User: My target is TusB, a sulfurtransferase complex subunit from Acinetobacter: MSTLFLIQSDFAATPHILNKLQSLYMQDDFIILMGEAVQFITDAFLQTLNKIYLLETDCDTLMNLDIKNIEIIQYQDFAKLCIQHTRCISLK

The starting antibody Fv is: VH: QVQLVQSGAEVKKPGASVKVSCKASGYIYSNLVMNWVRQAPGQGLEWMGWIRLKSGRTNYAQKVQGRVTMTADTSTSTAYMDLRSLRSDDTAVYYCARLPFRAINDGGESGSVWGQGTTVTVSS VL: DIVMTQTPLSLSVTPGQPASISCKSSQSLVLGPTVNLLYWYLQKPGQPPQLLIYEASNRASGVPDRFSGSGSGTDFTLKISRVEAEDVGIYYCMQAFGKSVTFGQGTKVEIK

Predicted starting complex, target first:
Amino acid sequence: MSTLFLIQSDFAATPHILNKLQSLYMQDDFIILMGEAVQFITDAFLQTLNKIYLLETDCDTLMNLDIKNIEIIQYQDFAKLCIQHTRCISLK
Amino acid sequence: QVQLVQSGAEVKKPGASVKVSCKASGYIYSNLVMNWVRQAPGQGLEWMGWIRLKSGRTNYAQKVQGRVTMTADTSTSTAYMDLRSLRSDDTAVYYCARLPFRAINDGGESGSVWGQGTTVTVSS
Amino acid sequence: DIVMTQTPLSLSVTPGQPASISCKSSQSLVLGPTVNLLYWYLQKPGQPPQLLIYEASNRASGVPDRFSGSGSGTDFTLKISRVEAEDVGIYYCMQAFGKSVTFGQGTKVEIK
């Protein structure tokens, strides 16, 4: 059973939230990085992960970076991921 | 290894439209964003907008909002910039560019790829 | 939009002497904790711009080590330790942090 983590923290809180995520994260868990938290995509822990999901509308500030471990999704895919996981944890 | 090749020079009258093409070849990342930048004679670089090729999502500079449309044809890896209601101060070299990219999982390599430029002259 | 301000706008340099160009942004360009999305380009006459420095301080491939970038947040500097004839052109700083891209006004560097 894998956990879906929704990282929804604002800019100031995100460093602390990513430390918390690192302590909770288990192999094959899913991560969606949202809102201002997307600005931390270059975080060392996040860059060790195979895949991180981002909403296209949140990625405008990343438009000139080619980040290999992201999958850009639409809102319907976000909803599908949320439905497919019995354990969803929002960190904010 | 990515190359950007643009369409040829254009001469237009005020009030007309111009459509510049930019064909990408070589290795292309799935999340490619194409930027359009212009440079009027003797002036600096002016960003016009970007388009994400896969989805067609765009963002335009406020100065050209309403006059520009950026599109992409994923089957030919070609981006287009259509500028309407041309004025004499639209005379410029128009560039497409991949600005700048970083392949974070490949050790942080970064690059920048620019097309050769398309001269658009608007004169009566 | 994020405003990028370069100083000086023009620089006349004796060959072999150092040059320094300042770029200031209207807001912080820090992505996450440590990455500054600030870039330096050189445009030689008749050519498209070419990347010199990425992410404030890293030289692009093939760029001589006489070029160096420094700075963080809102204040950035490009230095050329010894200007050579091939360094003539217009230097631009560029931000890639916001959802839009902005360039500085450019600094023309020429040999006197």
């Amino acid at each position: 059973m894998s956990t879906l983590f929704l990282i929804q923290s604002d800019f100031a809180a995100t460093p602390h939230i990513l430390n918390k995520l690192q302590s909770l994260y288990m192999q094959d868990d899913f991560i969606i990085l949202m809102g201002e938290a997307v600005q931390f995509i270059t975080d060392a822990f996040l860059q060790t992960l195979n895949k991180i999901y981002l909403l296209e509308t949140d990625c405008d500030t990343l438009m000139n970076l080619d980040i290999k471990n992201i999958e850009i999704i639409q809102y319907q895919d976000f909803a599908k991921l949320c439905i497919q996981h019995t354990r969803c944890i929002s960190l904010k | 290894q990515v190359q950007l090749v643009q369409s040829g020079a254009e001469v237009k009258k005020p009030g007309a439209s111009v459509k510049v093409s930019c064909k990408a070849s070589g290795y292309i990342y799935s999340n490619l964003v194409m930027n359009w930048v212009r440079q009027a004679p003797g002036q600096g670089l002016e960003w016009m907008g970007w388009i994400r090729l896969k989805s067609g999502r765009t963002n335009y500079a406020q100065k050209v909002q309403g006059r520009v449309t950026m599109t992409a044809d994923t089957s030919t890896s070609t981006a287009y910039m259509d500028l309407r209601s041309l004025r004499s101060d639209d005379t410029a070299v128009y560039y497409c560019a991949r600005l700048p990219f970083r392949a974070i999982n490949d050790g942080g390599e970064s690059g920048s790829v620019w097309g050769q430029g398309t001269t658009v002259t608007v004169s009566s | 939009d994020i405003v990028m301000t370069q100083t000086p706008l023009s620089l006349s340099v004796t060959p072999g002497q150092p040059a320094s160009i300042s770029c200031k942004s209207s807001q912080s360009l820090v992505l996450g904790p440590t990455v500054n999305l600030l870039y330096w380009y050189l445009q030689k006459p008749g050519q498209p711009p070419q990347l010199l420095i990425y992410e404030a301080s890293n030289r692009a491939s093939g760029v001589p080590d006489r070029f160096s970038g420094s700075g963080s947040g809102t204040d950035f500097t490009l230095k050329i330790s010894r200007v050579e004839a091939e360094d003539v052109g217009i230097y631009y700083c560029m931000q890639a942090f916001g959802k839009s891209v902005t360039f500085g006004q450019g600094t023309k560097v020429e040999i006197k």

How does it sit?

Model: The structures and binding effects here are all computed, not measured, and may be mistaken. H: and L: mark the heavy and light chains, each numbered sequentially; unprefixed residues belong to TusB.

H:Arg52, H:Arg57 and H:Arg98 form salt bridges with Glu56, Asp60 and Asp66, respectively. H:Val33 and H:Trp50 rest against Met63. Backbone hydrogen bonds join H:Arg102 to Asp66 and L:Gly32 to Gln39.

User: What does H:isoleucine 104 to lysine do?

Model: This CDR-H3 isoleucine lies against Gln47 and Ile67. The candidate ranks about the same, so the starting design remains the current lead. Lysine only grazes Lys68, suggesting that the original packing matters little in this pose.

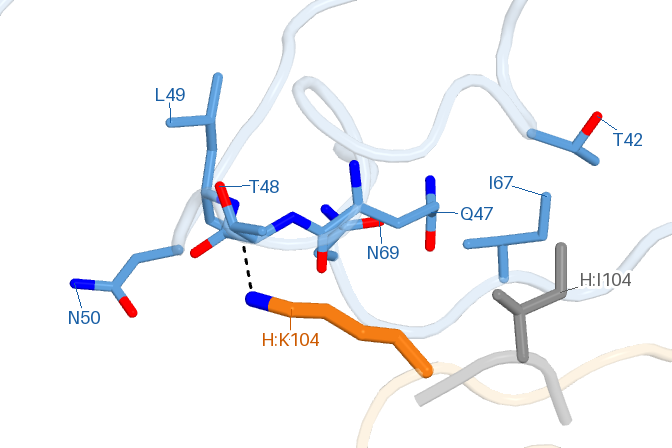
H:isoleucine 104 to lysine, with the old side chain gray, the new one orange, and target residues including Gln47, Ile67 and Asn69 blue. Throughout, dashed lines are the polar contacts of just the one model drawn; only those that persist from model to model count as bonds in the text.

User: And L:glycine 98 to proline?

Model: The glycine, in CDR-L3, brushes Asp60 and Thr61. The mutation is expected to reduce affinity sharply and is dropped. No reliable pose emerges; proline may forbid a backbone shape the loop needs.

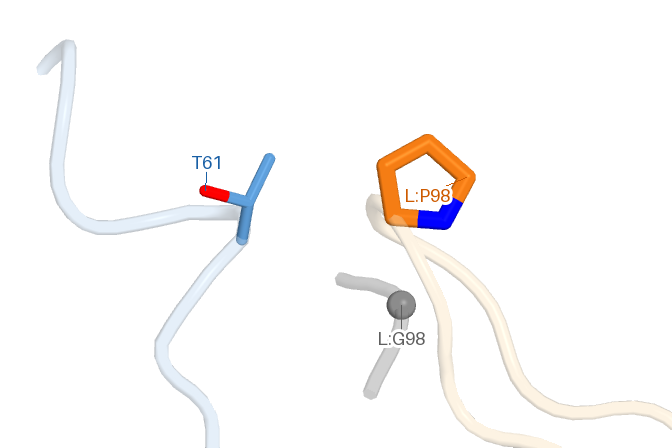
L:glycine 98 to proline, beside Thr61.

User: How about H:asparagine 105 to leucine?

Model: This CDR-H3 asparagine leans on Lys68. The candidate ranks worse and is set aside. Its placement is uncertain, so contacts cannot explain the result, though leucine may suit a charged neighbor poorly.

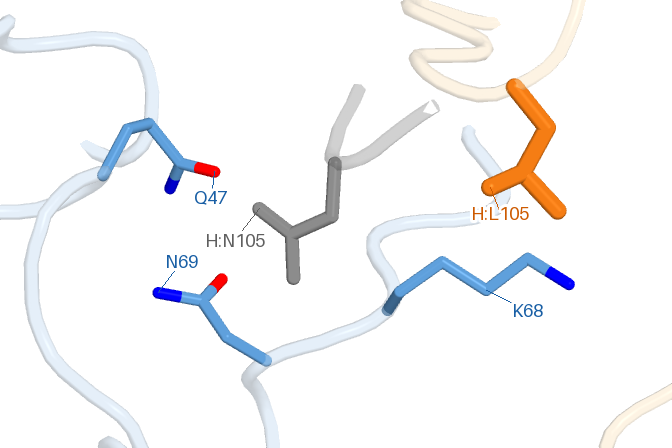
H:asparagine 105 to leucine, overlaid on the earlier pose near Gln47, Lys68 and Asn69.

User: What about H:arginine 52 to valine with H:alanine 103 to tryptophan?

Model: The CDR-H2 arginine pairs with Glu56, while the CDR-H3 alanine just reaches Asp66. The predicted effect is strongly negative, and neither is kept. There is no dependable pose to inspect. The missing charge, the added bulk or both could be responsible.

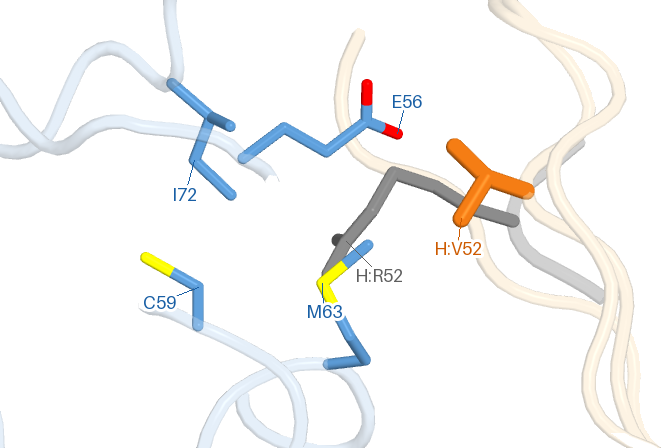
H:arginine 52 to valine, with Glu56, Cys59, Met63 and Ile72.

User: And H:valine 33 to phenylalanine with L:glycine 32 to tryptophan?

Model: The CDR-H1 valine contacts Met63, and the CDR-L1 glycine bonds to Gln39's backbone. Together the mutations are expected to hurt, so both are dropped. Phenylalanine still meets Met63, while tryptophan reaches Pro15, Phe40 and Asp43, its backbone bonding to Thr42. CDR-H3 gains contacts too, but the H:Arg98 bridge to Asp66 and packing against Ile72 and Leu62 disappear. Accommodating the larger rings may cost more than it returns.

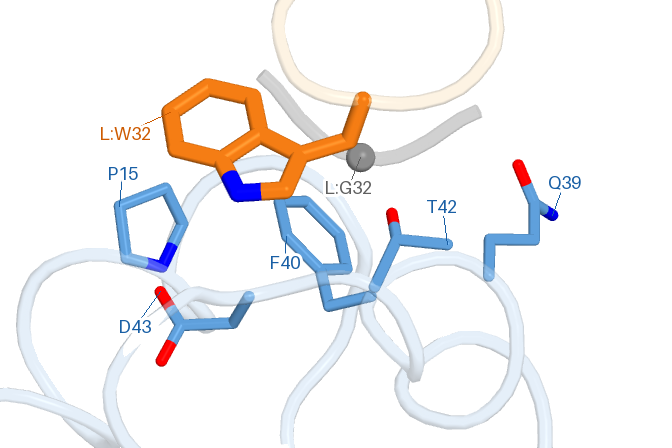
L:glycine 32 to tryptophan, among Pro15, Gln39, Phe40, Thr42 and Asp43.

User: What happens with H:asparagine 35 to glutamine plus H:arginine 98 to lysine?

Model: The CDR-H1 asparagine hydrogen-bonds to Asn64, and the CDR-H3 arginine pairs with Asp66. Predicted affinity hardly changes, and the current lead stays. Glutamine preserves the bond, but lysine finds no stable partner and L:Leu37 leaves Leu65. The contacts do not explain why those losses are tolerated.

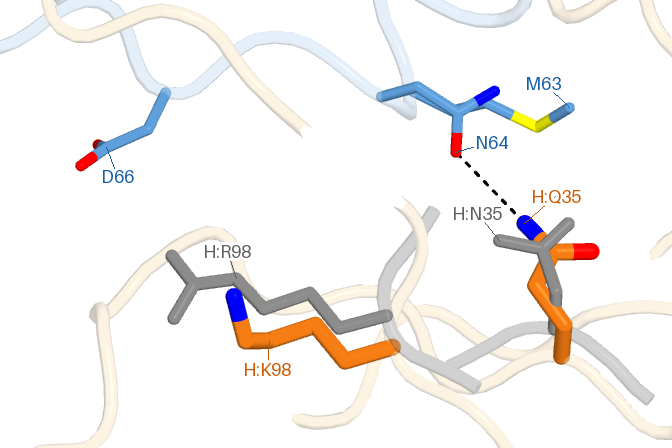
H:asparagine 35 to glutamine and H:arginine 98 to lysine, with Met63, Asn64 and Asp66.

User: How about H:proline 100 to tyrosine?

Model: This CDR-H3 proline skims Asn64 and Leu65. The candidate is predicted to bind better and becomes the current lead. Tyrosine itself only brushes Asp66, but H:Arg102 now lies against Thr42 and Ile67, and H:Tyr29 hydrogen-bonds to Asp66, although H:Arg52 loses its salt bridge. Replacing the rigid proline may let the loop settle more favorably.

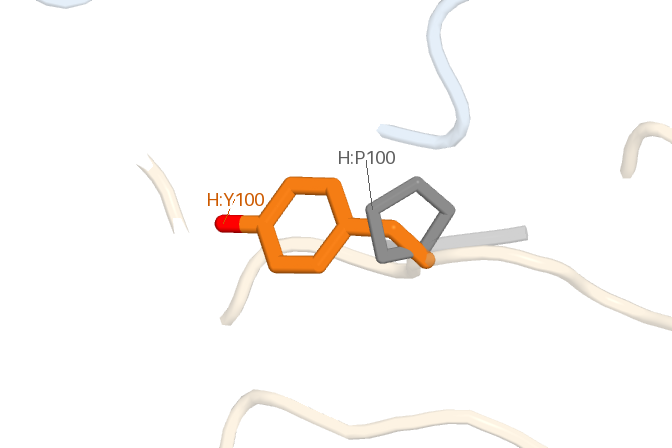
H:proline 100 to tyrosine, with the earlier binder overlaid on the new pose.

User: And L:leucine 37 to isoleucine?

Model: The leucine, in CDR-L1, rests on Leu65. Isoleucine ranks worse and is not kept. It maintains that contact and the H:Arg52 bridge returns, but the recent gains at H:Tyr29 and H:Arg102 vanish. Branching closer to the backbone may nudge the neighboring loops.

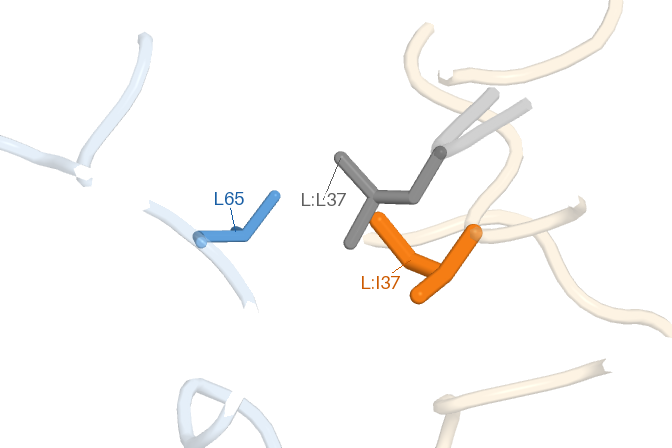
L:leucine 37 to isoleucine, beside Leu65.

User: What does H:leucine 32 to lysine do?

Model: This CDR-H1 leucine makes only glancing contact with Asp66. The mutation is expected to enhance affinity and joins H:Tyr100 in the current lead. Lysine lies along Asp66 and Ile70, forming a salt bridge with the former and a hydrogen bond to the latter's backbone. H:Arg52 regains Glu56, while some contacts go, including H:Tyr29's bond to Asp66. A long, positive side chain probably suits these oxygen atoms, which leucine cannot bond with.

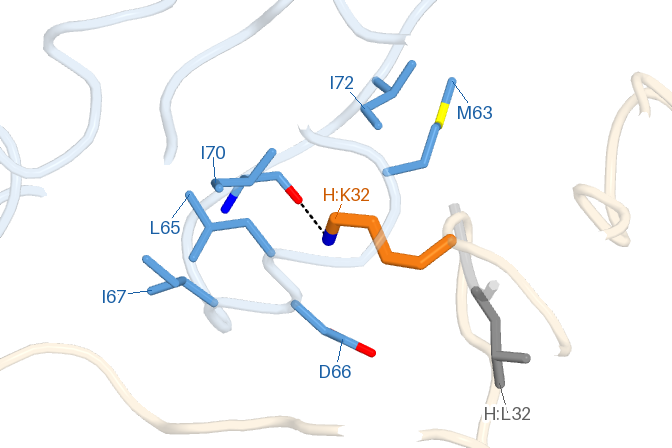
H:leucine 32 to lysine near Asp66 and Ile70, with the earlier binder overlaid on the new pose.

User: What about H:tryptophan 50 to serine?

Model: The CDR-H2 tryptophan covers Met63. The predicted effect is negative, so tryptophan stays. Serine hydrogen-bonds to Asn64, but H:Val33 also leaves Met63 and H:Lys32 loses its bond to Ile70. New polar contacts apparently cannot replace the hydrophobic cover over the methionine.

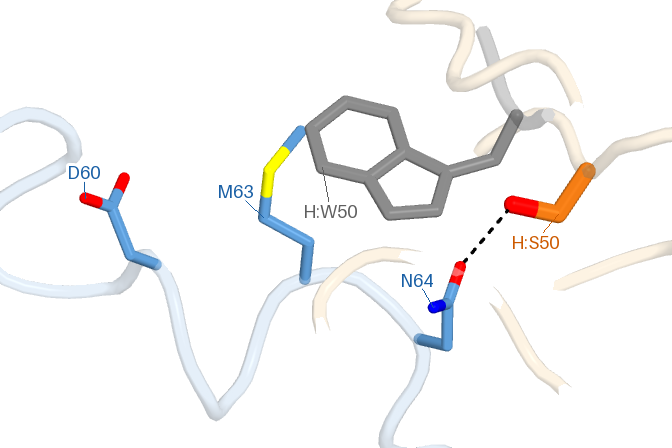
H:tryptophan 50 to serine, with Asp60, Met63 and Asn64.

User: How does H:isoleucine 104 to lysine fare on the current lead?

Model: The isoleucine now sits against Asn69. This candidate is predicted to bind far worse and is discarded. Lysine again grazes Lys68, but here the pose shifts, breaking the bonds from H:Lys32 to Ile70 and H:Asn35 to Asn64. Since the mutation is neutral in the starting design, any cost from neighboring positive charges or lost packing seems to depend on how the loops sit.

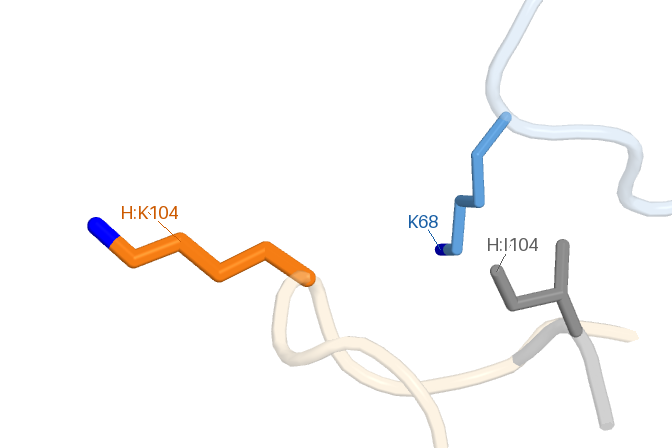
H:isoleucine 104 to lysine near Lys68, with the earlier binder overlaid on the new pose.

User: And H:arginine 98 to lysine alone?

Model: The arginine forms a salt bridge with Asp66. The ranking is essentially unchanged, so arginine remains. Lysine makes the same bridge here, suggesting that either positive side chain serves.

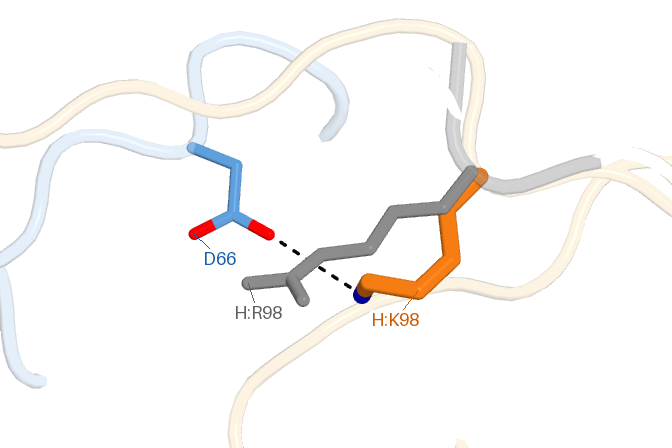
H:arginine 98 to lysine, beside Asp66.

User: How about H:serine 30 to aspartate?

Model: This CDR-H1 serine has no lasting contact with TusB. The predicted effect is neutral, leaving the current lead in place. Aspartate finds no partner either, which probably explains the indifference.

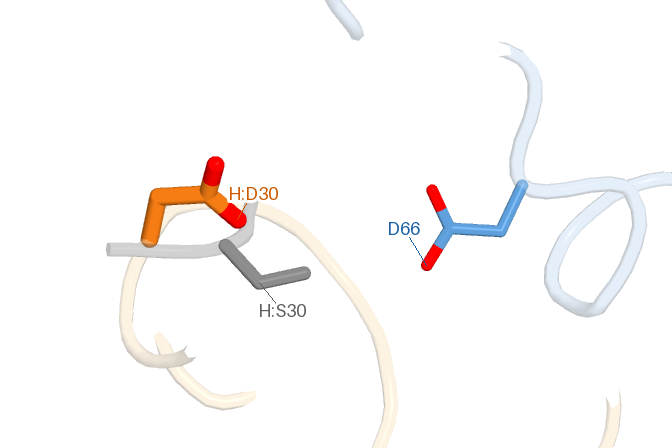
H:serine 30 to aspartate, shown with Asp66.

User: What does L:tyrosine 39 to tryptophan do?

Model: The CDR-L1 tyrosine lightly touches Leu65. The mutation is expected neither to help nor to hurt, and is not adopted. Tryptophan's contact is just as faint, though L:Leu37 settles against Leu65. The larger ring seems to add little.

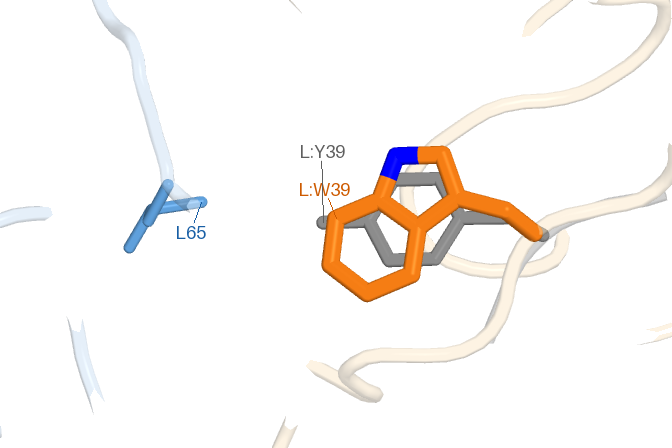
L:tyrosine 39 to tryptophan, near Leu65.

User: And H:alanine 103 to aspartate with L:proline 33 to tyrosine?

Model: The alanine brushes Ile67 and Lys68, and the CDR-L1 proline rests on Phe40. The pair ranks better, and both enter the current lead. Aspartate forms a salt bridge with Lys68, while tyrosine spreads across Phe11, Pro15 and Phe40. Next door, L:Thr34 gains a hydrogen bond to Thr42. Charge pairing and broader hydrophobic coverage are both plausible reasons, but their contributions cannot be separated.

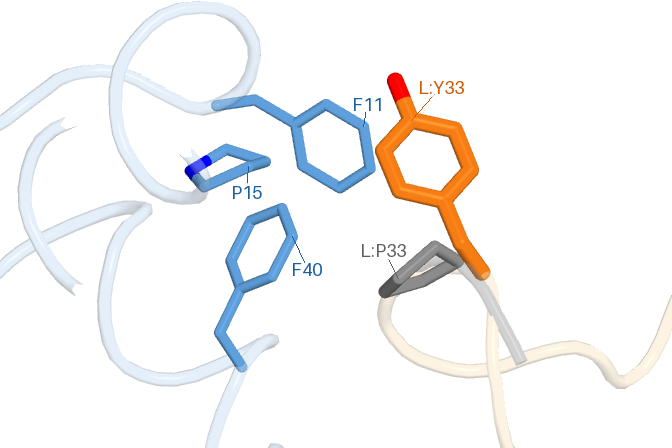
L:proline 33 to tyrosine, with Phe11, Pro15 and Phe40.

User: What about H:lysine 32 to leucine?

Model: The lysine pairs with Asp66 and bonds to Ile70's backbone. Reverting it is expected to reduce affinity greatly, so lysine stays. Leucine holds no steady contact, H:Asn31 leaves Glu71, and L:Thr34 loses its bond to Thr42. This supports a role for the lysine as an anchor.

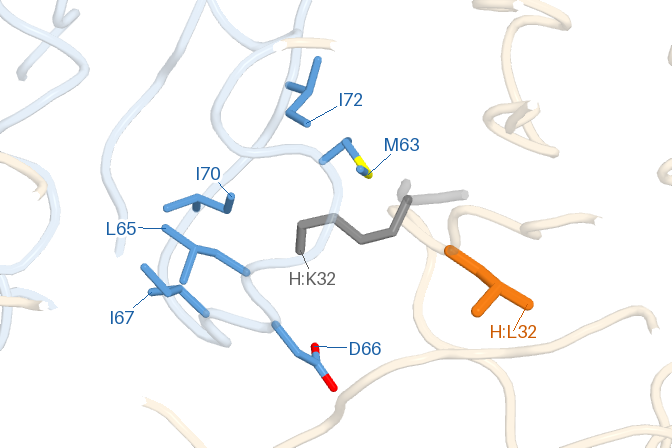
H:lysine 32 to leucine, with target residues including Asp66 and Ile70.

User: Which design comes out best overall?

Model: The one carrying H:Lys32, H:Tyr100, H:Asp103 and L:Tyr33 ranks far better than the start and has a confidently predicted interface: VH: QVQLVQSGAEVKKPGASVKVSCKASGYIYSNKVMNWVRQAPGQGLEWMGWIRLKSGRTNYAQKVQGRVTMTADTSTSTAYMDLRSLRSDDTAVYYCARLYFRDINDGGESGSVWGQGTTVTVSS VL: DIVMTQTPLSLSVTPGQPASISCKSSQSLVLGYTVNLLYWYLQKPGQPPQLLIYEASNRASGVPDRFSGSGSGTDFTLKISRVEAEDVGIYYCMQAFGKSVTFGQGTKVEIK

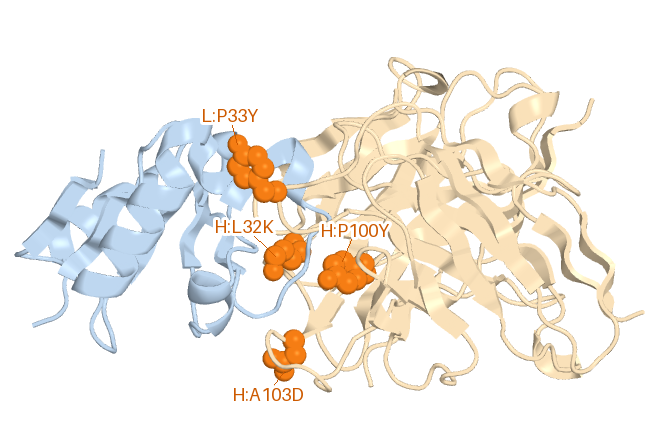
The whole final complex, with TusB pale blue, the binder pale orange and the side chains that differ from the start as orange spheres.

User: So what does TusB want from a binder?

Model: The predictions favor positive side chains facing its acidic residues. The clearest case is lysine at H:32, which reaches both Asp66 and Ile70's backbone. Arginine or lysine serves at H:98, while H:Arg52 and H:Arg57 meet Glu56 and Asp60.

They also favor a large aromatic at H:50 over Met63, and tyrosine over proline at H:100, in a loop where H:Arg102 bonds backbone to backbone with Asp66 and Lys68. An acid at H:103 facing Lys68 and an aromatic at L:33 covering Phe11, Pro15 and Phe40 are favored as a pair.

They disfavor proline at L:98, leucine at H:105, isoleucine at L:37 and, depending on the surrounding loops, lysine at H:104. The same goes for combining H:Val52 with H:Trp103, or H:Phe33 with L:Trp32. Extra contacts seem to offer little when they unseat the existing anchors.